Client: A tyrosine sits on one helix of my target, near a loop bearing a glycine and a leucine. The target is the crossover junction endodeoxyribonuclease RuvC from Paracoccaceae bacterium, and I have an 85-residue minibinder design.

Target: MKIIGIDPGLTKTGWGIIEARGQNYTYIDCGVIAPRETDISKKLLTIFTKLTDVIEDFKPETAAVEKTFINKDAANSLKLGYAGAMALLAPSKAGLEVSQYAPNTIKNAVVGLGHATKDQVEYMIRAQLKGFQNKGHDSTDALAIALTHSLLSPQINIQISCN

Starting binder: DDDDDEEIEELRQEAVDLIDQIVAAMKLLGMPYIENYKRFNLRALRRMKNPKELRKFIKFLKHVLRRLRKQLRRKQRERRRKKRQ

The two are predicted to dock like this:
Amino acid sequence: MKIIGIDPGLTKTGWGIIEARGQNYTYIDCGVIAPRETDISKKLLTIFTKLTDVIEDFKPETAAVEKTFINKDAANSLKLGYAGAMALLAPSKAGLEVSQYAPNTIKNAVVGLGHATKDQVEYMIRAQLKGFQNKGHDSTDALAIALTHSLLSPQINIQISCN
Amino acid sequence: DDDDDEEIEELRQEAVDLIDQIVAAMKLLGMPYIENYKRFNLRALRRMKNPKELRKFIKFLKHVLRRLRKQLRRKQRERRRKKRQ
Repeated sequence: MKIIGIDPGLTKTGWGIIEARGQNYTYIDCGVIAPRETDISKKLLTIFTKLTDVIEDFKPETAAVEKTFINKDAANSLKLGYAGAMALLAPSKAGLEVSQYAPNTIKNAVVGLGHATKDQVEYMIRAQLKGFQNKGHDSTDALAIALTHSLLSPQINIQISCN
Repeated sequence: DDDDDEEIEELRQEAVDLIDQIVAAMKLLGMPYIENYKRFNLRALRRMKNPKELRKFIKFLKHVLRRLRKQLRRKQRERRRKKRQ
């Protein structure tokens, strides 16, 4: 099953594509969307449009998105929410089922620690994804989201032994 | 070559033992998806081909185990404090 993971951000949105077949995980590609526009509406259009392009090019079967969280900076939290909405909308428009995962859930799934460092996450991405090409933290985080989805989703973890 | 193979197998066994200890700590902490995590780490181990990779993974696993055991001790202290109240 081909999975897209999306790490939302107004300045940088990461995406990553893996193939999951039973216990086998294959790196396909990853990237970062960095809108250059100054206007927030145009930034959101760029994020949506480029995510739609990635989905059309790779044709993933399911999507996973990191949940945005509220921090002390209310304005920044709102901007993350806007980017998060584009990350949900693009795969939904393509007819994909979309799952959302909290940051600590992703870290627990990939590393075994809810407060894992980015270096620990990246280490496990390298260990699990043959051919992984690091294109920045946002793309690595997006691959971690996709891997978490492959590990935790009942639709992907169907064992052949039943029935 | 035989000596390298023996070292690799010893390091693999050490990593397996660490994964088992991590799984045991996760069970005591009540963490979800433990079997998926176990298979995930055993898969990573199987793909490691040389002693340098294996030693690096062992160091990583030791760190994870240390962190989980610290969490477990904290949780046990909190349960004992609540029982005294």

Consultant: That is Y123, and the loop carries G112 and L113. Nothing here comes from an assay; all structures and effects on binding are a model's predictions. Substitutions always refer to the binder, and each variant is compared with the parent sequence, the best design so far.

Client: In the binder's second helix, R39 rests against target Q23, and R43 hydrogen-bonds to Q23, Y25 and Q128. In the third, V64 and L68 lie against target L113. What's the verdict on R39T+R43V+V64L+L68A?

Consultant: Unfavorable: much weaker predicted binding. The model finds no reliable placement. Two separate patches change together, so no single substitution can be blamed.

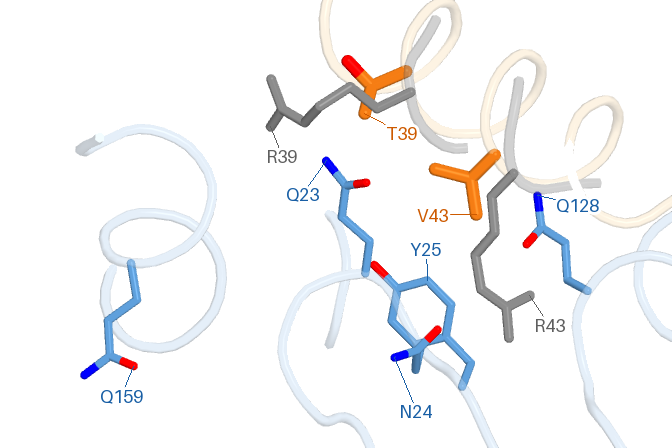
R43V and R39T near target Q23, N24, Y25 and Q128, with old side chains gray, new ones orange and target residues blue. Throughout, dashed lines are the polar contacts of just the one model drawn; the description keeps to bonds found in a majority of the models.

Client: Binder N41 grazes target M124 and Q128, M48 grazes Y123 and A127, K56 leans on Y123, and F60 nestles among V111, Q120, Y123 and M124. Is N41R+M48E+K56E+F60M bad news?

Consultant: Yes, very bad news for predicted binding. The docking becomes uncertain. Losing F60's ring from a largely nonpolar patch is a plausible cause, though the new charges could also matter.

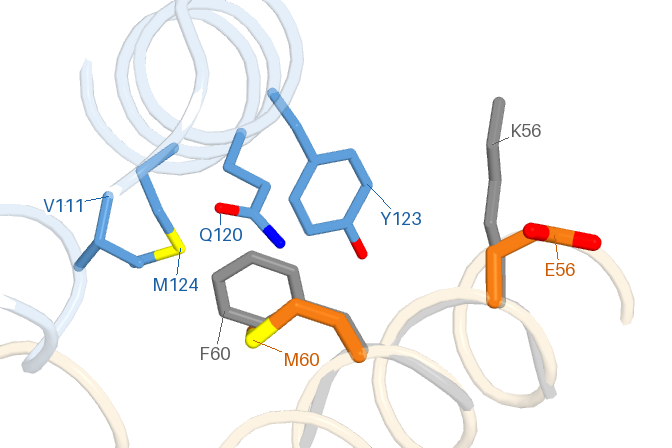
F60M and K56E, overlaid on the earlier design's pose, with target V111, Q120, Y123 and M124.

Client: Binder V64 touches target L113. Is V64G alone a downgrade from the parent sequence?

Consultant: Yes, a large predicted downgrade, with no dependable pose. Glycine probably both removes a hydrophobic partner for L113 and loosens the third helix.

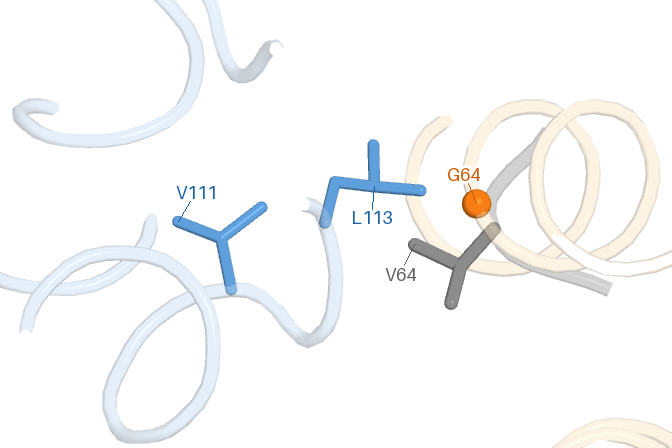
V64G beside target V111 and L113.

Client: Binder F40 is surrounded by target Y25, V110, M124, Q128, L147 and L151, while R47 hydrogen-bonds to the A127 backbone. What's the verdict on F40N+R47K?

Consultant: Unfavorable: binding is predicted to be far weaker, and the complex is poorly defined. A small polar asparagine would leave that greasy pocket underfilled, which this parent sequence may not tolerate.

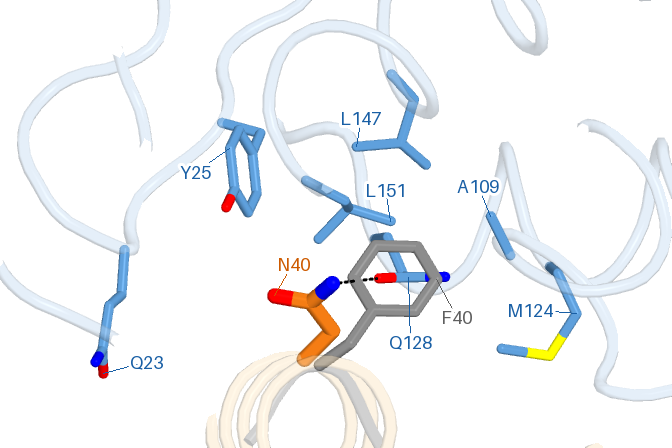
F40N among target Y25, M124, Q128, L147 and L151.

Client: Is R47K+Q71E bad news? It alters the same arginine, plus a third-helix glutamine that skims target L113.

Consultant: No, neither good nor bad in the prediction, so the parent sequence stays. K47 gives up the hydrogen bond and only brushes target A127, Q128 and K130, while E71 has no lasting contact. That bond seems dispensable, which points to F40N in the previous variant.

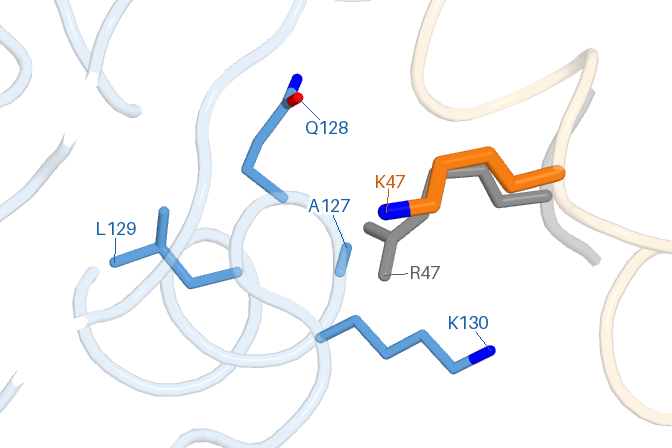
R47K near target A127, Q128, L129 and K130.

Client: Binder Y37 lies over target V111 and G112 and hydrogen-bonds to the V111 backbone. With R39 at Q23, F40 in its pocket and R47 at A127, is Y37W+R39Q+F40N+R47K a downgrade?

Consultant: Yes, a steep one by prediction. No trustworthy arrangement emerges. F40N+R47K already does this without the other two, so we learn little about tryptophan at 37.

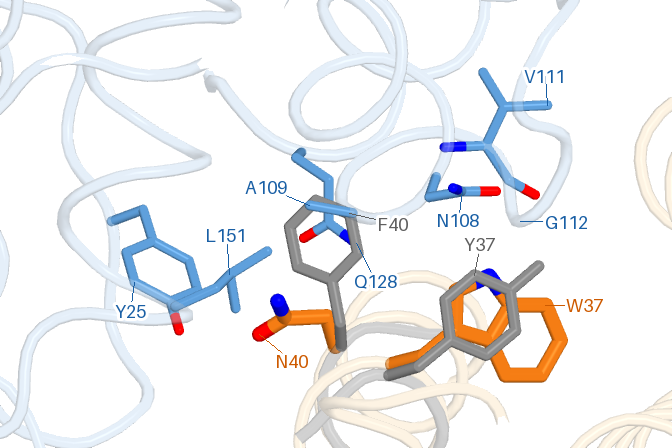
F40N and Y37W, overlaid on the earlier design's pose, with target Y25, V111, G112, Q128 and L151.

Client: What's the verdict on R43A+L68Y? The arginine bonds to target Q23, Y25 and Q128, and the leucine meets L113.

Consultant: Unfavorable: far weaker computed binding, without a settled pose. Alanine cannot make side-chain hydrogen bonds, and tyrosine may crowd L113. Either could be responsible.

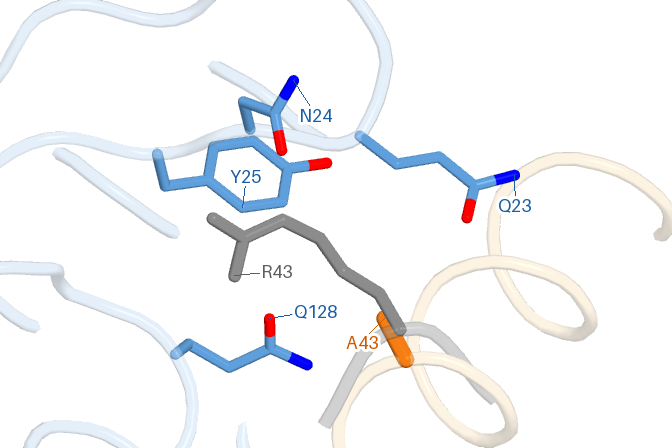
R43A near target Q23, N24, Y25 and Q128.

Client: Is Y37L bad news, given the tyrosine's contacts with target V111 and G112?

Consultant: Yes, plainly bad news for predicted binding. Leucine still covers both, but the hydrogen bond to the V111 backbone disappears, and binder M26 loses its contact with G112. This spot seems to reward tyrosine's reach and hydroxyl beyond simple hydrophobic cover.

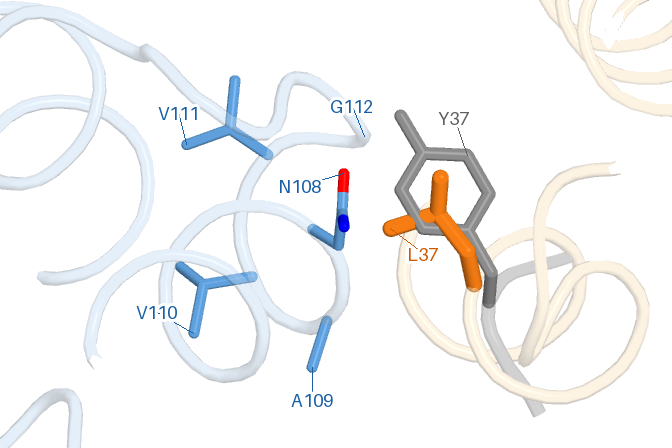
Y37L beside target V110, V111 and G112.

Client: Binder N36 hydrogen-bonds to the backbone of target L151, and A44 just reaches A127 and Q128. Is N36V+A44L a downgrade?

Consultant: Yes, a large modelled downgrade, leaving the binder's position unresolved. Valine's side chain cannot replace asparagine's hydrogen bond, which may explain it, but this pair doesn't separate that loss from the added bulk at 44.

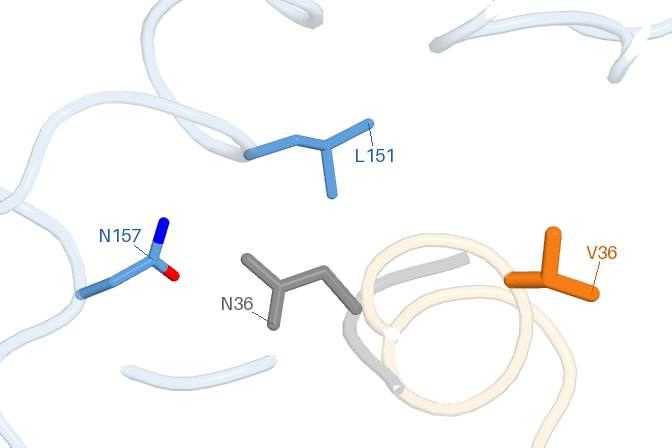
N36V, overlaid on the earlier design's pose, with target L151 and N157.

Client: Binder E53 lightly touches target Y123, while F40 fills the pocket, R43 bonds around Q23 and A44 grazes A127. What's the verdict on F40K+R43D+A44E+E53R?

Consultant: Unfavorable: much weaker predicted binding, and no credible docking. Burying lysine in a hydrophobic pocket is probably costly, though the other charge changes cloud the explanation.

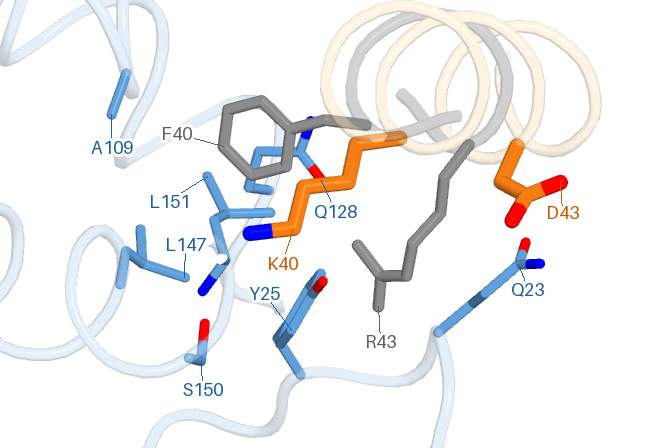
F40K and R43D, overlaid on the earlier design's pose, with target Q23, Y25, Q128, L147 and L151.

Client: Binder R67 lies against target L113, which Q71 skims. Is R67G+Q71E bad news?

Consultant: No, good news: predicted binding improves, and this becomes the parent sequence. G67 hardly reaches L113, and E71 makes no persistent contact. The contacts don't explain the gain, and neither substitution is tested alone.

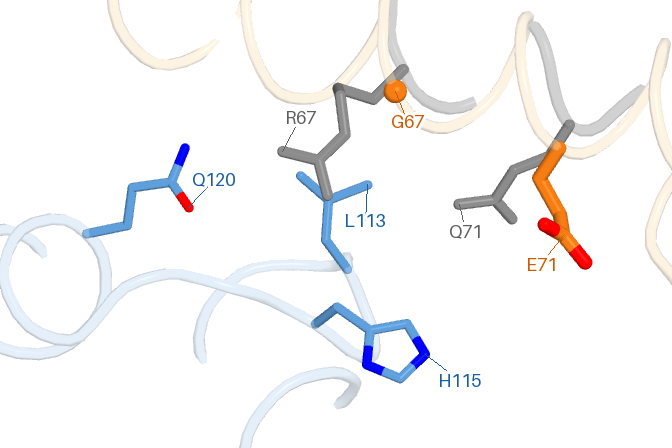
R67G and Q71E near target L113, H115 and Q120.

Client: Binder H63 now only brushes target L113 and Q120, and F40 still occupies the pocket. Is F40Y+H63A a downgrade?

Consultant: No, essentially a lateral move in the model, and it isn't kept. Y40 retains most pocket contacts and hydrogen-bonds to the backbone of target V110, while A63 stays marginal. Binder R43 gains a bond to N24 but loses those to the Y25 and Q128 backbones. The pocket seems to accept either aromatic ring.

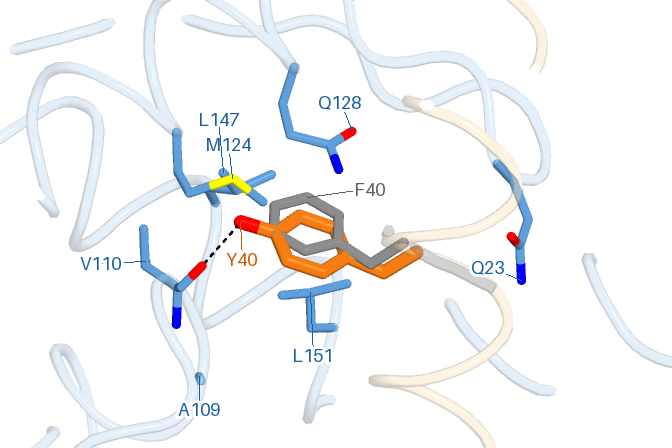
F40Y among target V110, M124, Q128, L147 and L151.

Client: What's the verdict on L29M+A44L+L68S+K82L? Binder L29 and K82 have no regular target contact, A44 grazes A127 and Q128, and L68 meets L113.

Consultant: Favorable: stronger predicted binding, making this the parent sequence. L44 settles against target M124, A127 and Q128, S68 only skims G112 and L113, and M29 and L82 stay clear. Binder R43 lets go of Y25 and the Q128 backbone. The extra hydrophobic contact at 44 may drive the gain, though it isn't isolated. It also shifts suspicion toward N36V in the earlier pair.

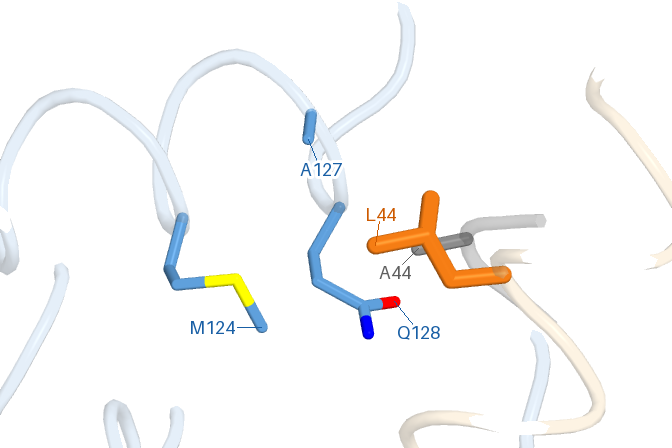
A44L against target M124, A127 and Q128.

Client: Binder R39 now grazes target Q23, L44 sits on M124, A127 and Q128, R47 bonds to A127, and F60 adjoins Y123. Is R39K+L44V+R47V+F60Y bad news?

Consultant: Yes, predicted binding falls sharply. V44 no longer reaches M124, V47 leaves the target, and binder M26 loses G112, although R43 regains Y25. K39 and Y60 keep their predecessors' contacts. Shortening 44 and 47 may thin the interface, but a poorly accommodated hydroxyl at 60 is also possible.

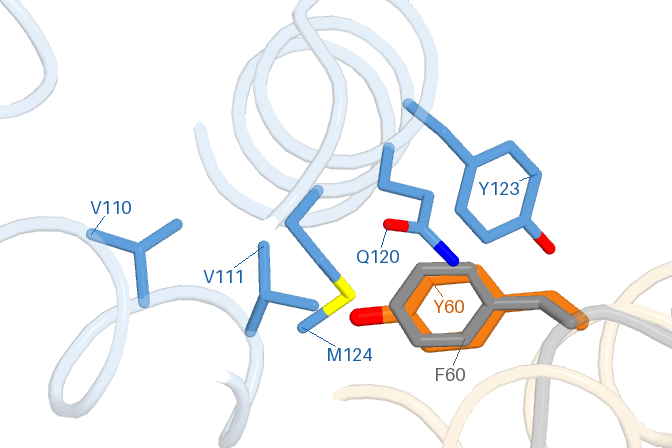
F60Y among target V111, Q120, Y123 and M124.

Client: D20, in the binder's first helix, has no stable target contact. Is D20N a downgrade?

Consultant: No, a lateral move by prediction, so the parent sequence stands. Asparagine also stays off the interface, where removing a charge presumably matters little.

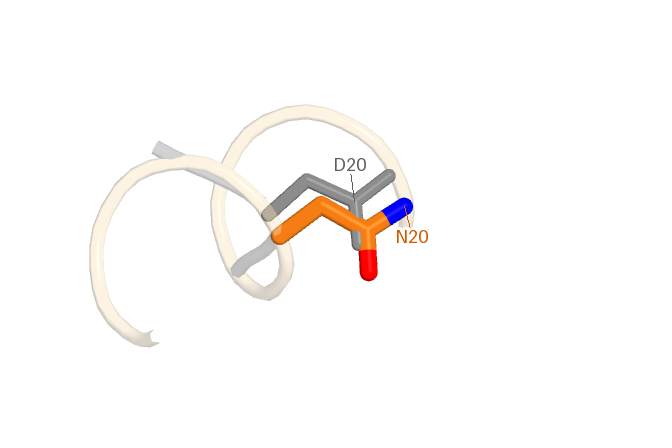
D20N, with no target residue close enough to be drawn.

Client: Binder R43 now rests on target Q23 and hydrogen-bonds to its backbone and to N24. What's the verdict on R43N?

Consultant: Favorable: stronger predicted binding, and it is carried forward. Asparagine keeps both interactions with Q23 and drops the bond to N24. A shorter side chain may hold the backbone bond while sacrificing less flexibility. The earlier valine, alanine and aspartate cannot donate that bond, though each came with other substitutions.

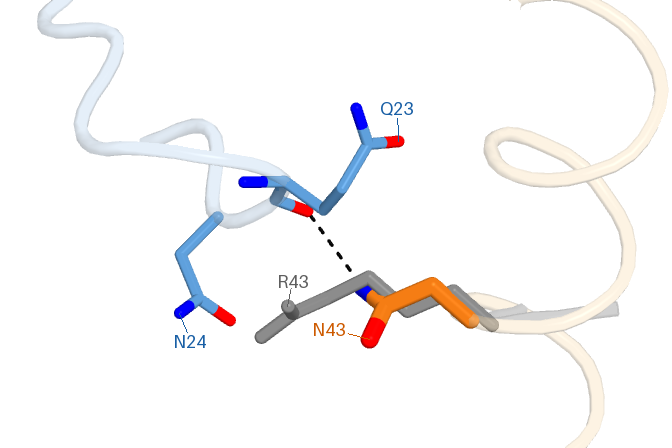
R43N beside target Q23 and N24.

Client: Binder Y33 touches target L152, F40 fills the pocket, R47 now bonds to Q128, and R74 has no steady partner. Is Y33H+F40N+R47K+R74E bad news?

Consultant: No, neither good nor bad for predicted binding, and it isn't adopted. H33 keeps L152, N40 bonds to Q128 and touches L151, K47 bonds to Q23 and N24, and E74 stays clear. Binder E71 gains a bond to the G114 backbone, while N36 loses one to N157. F40N+R47K is tolerated here, perhaps because L44 and the new polar contacts compensate for the missing ring.

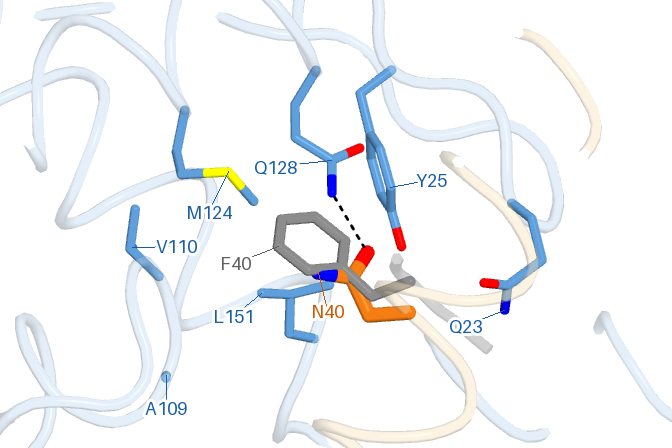
F40N among target Y25, V110, M124, Q128 and L151.

Client: Which design comes out best?

Consultant: The one carrying L29M+R43N+A44L+R67G+L68S+Q71E+K82L. Its predicted binding is far better than the starting design's, and its interface is modelled with confidence.

Final binder: DDDDDEEIEELRQEAVDLIDQIVAAMKLMGMPYIENYKRFNLNLLRRMKNPKELRKFIKFLKHVLRGSRKELRRKQRERRRLKRQ

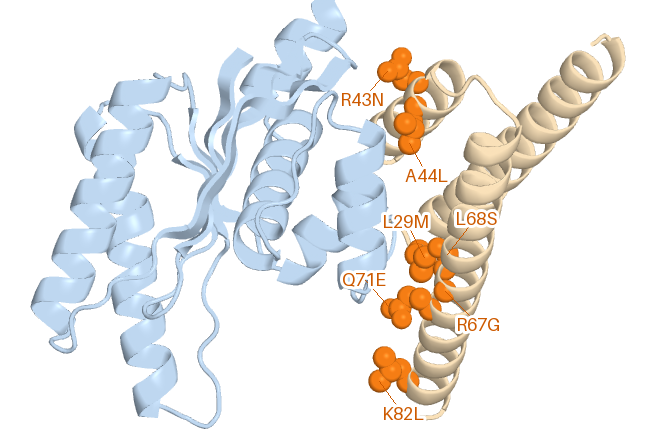
The final complex, with the target pale blue, the binder pale orange and side chains that differ from the start as orange spheres.

Client: So what does this target want from a binder?

Consultant: The predictions favor a hydrophobic core with hydrogen bonds to the target's backbone around it. At binder position 40, an aromatic ring suits the pocket formed by target V110, M124, L147 and L151, although asparagine is tolerated in one improved background. Leucine at 44 extends the contact over M124 and A127. F60, with K56 and F57, gathers around target Y123, and V64 covers L113; the evidence is firmest for 64, since 60 is never changed alone.

Around that core, they favor tyrosine at 37 for the backbone of target V111, asparagine at 43 for that of Q23 and, less certainly, asparagine at 36 for that of L151. Positions 67 and 68 can be small. They argue against glycine at 64 and leucine at 37 and, more tentatively, against a charge at 40, shortening 44 and 47 together, or losing the hydrogen-bond donors at 36 and 43.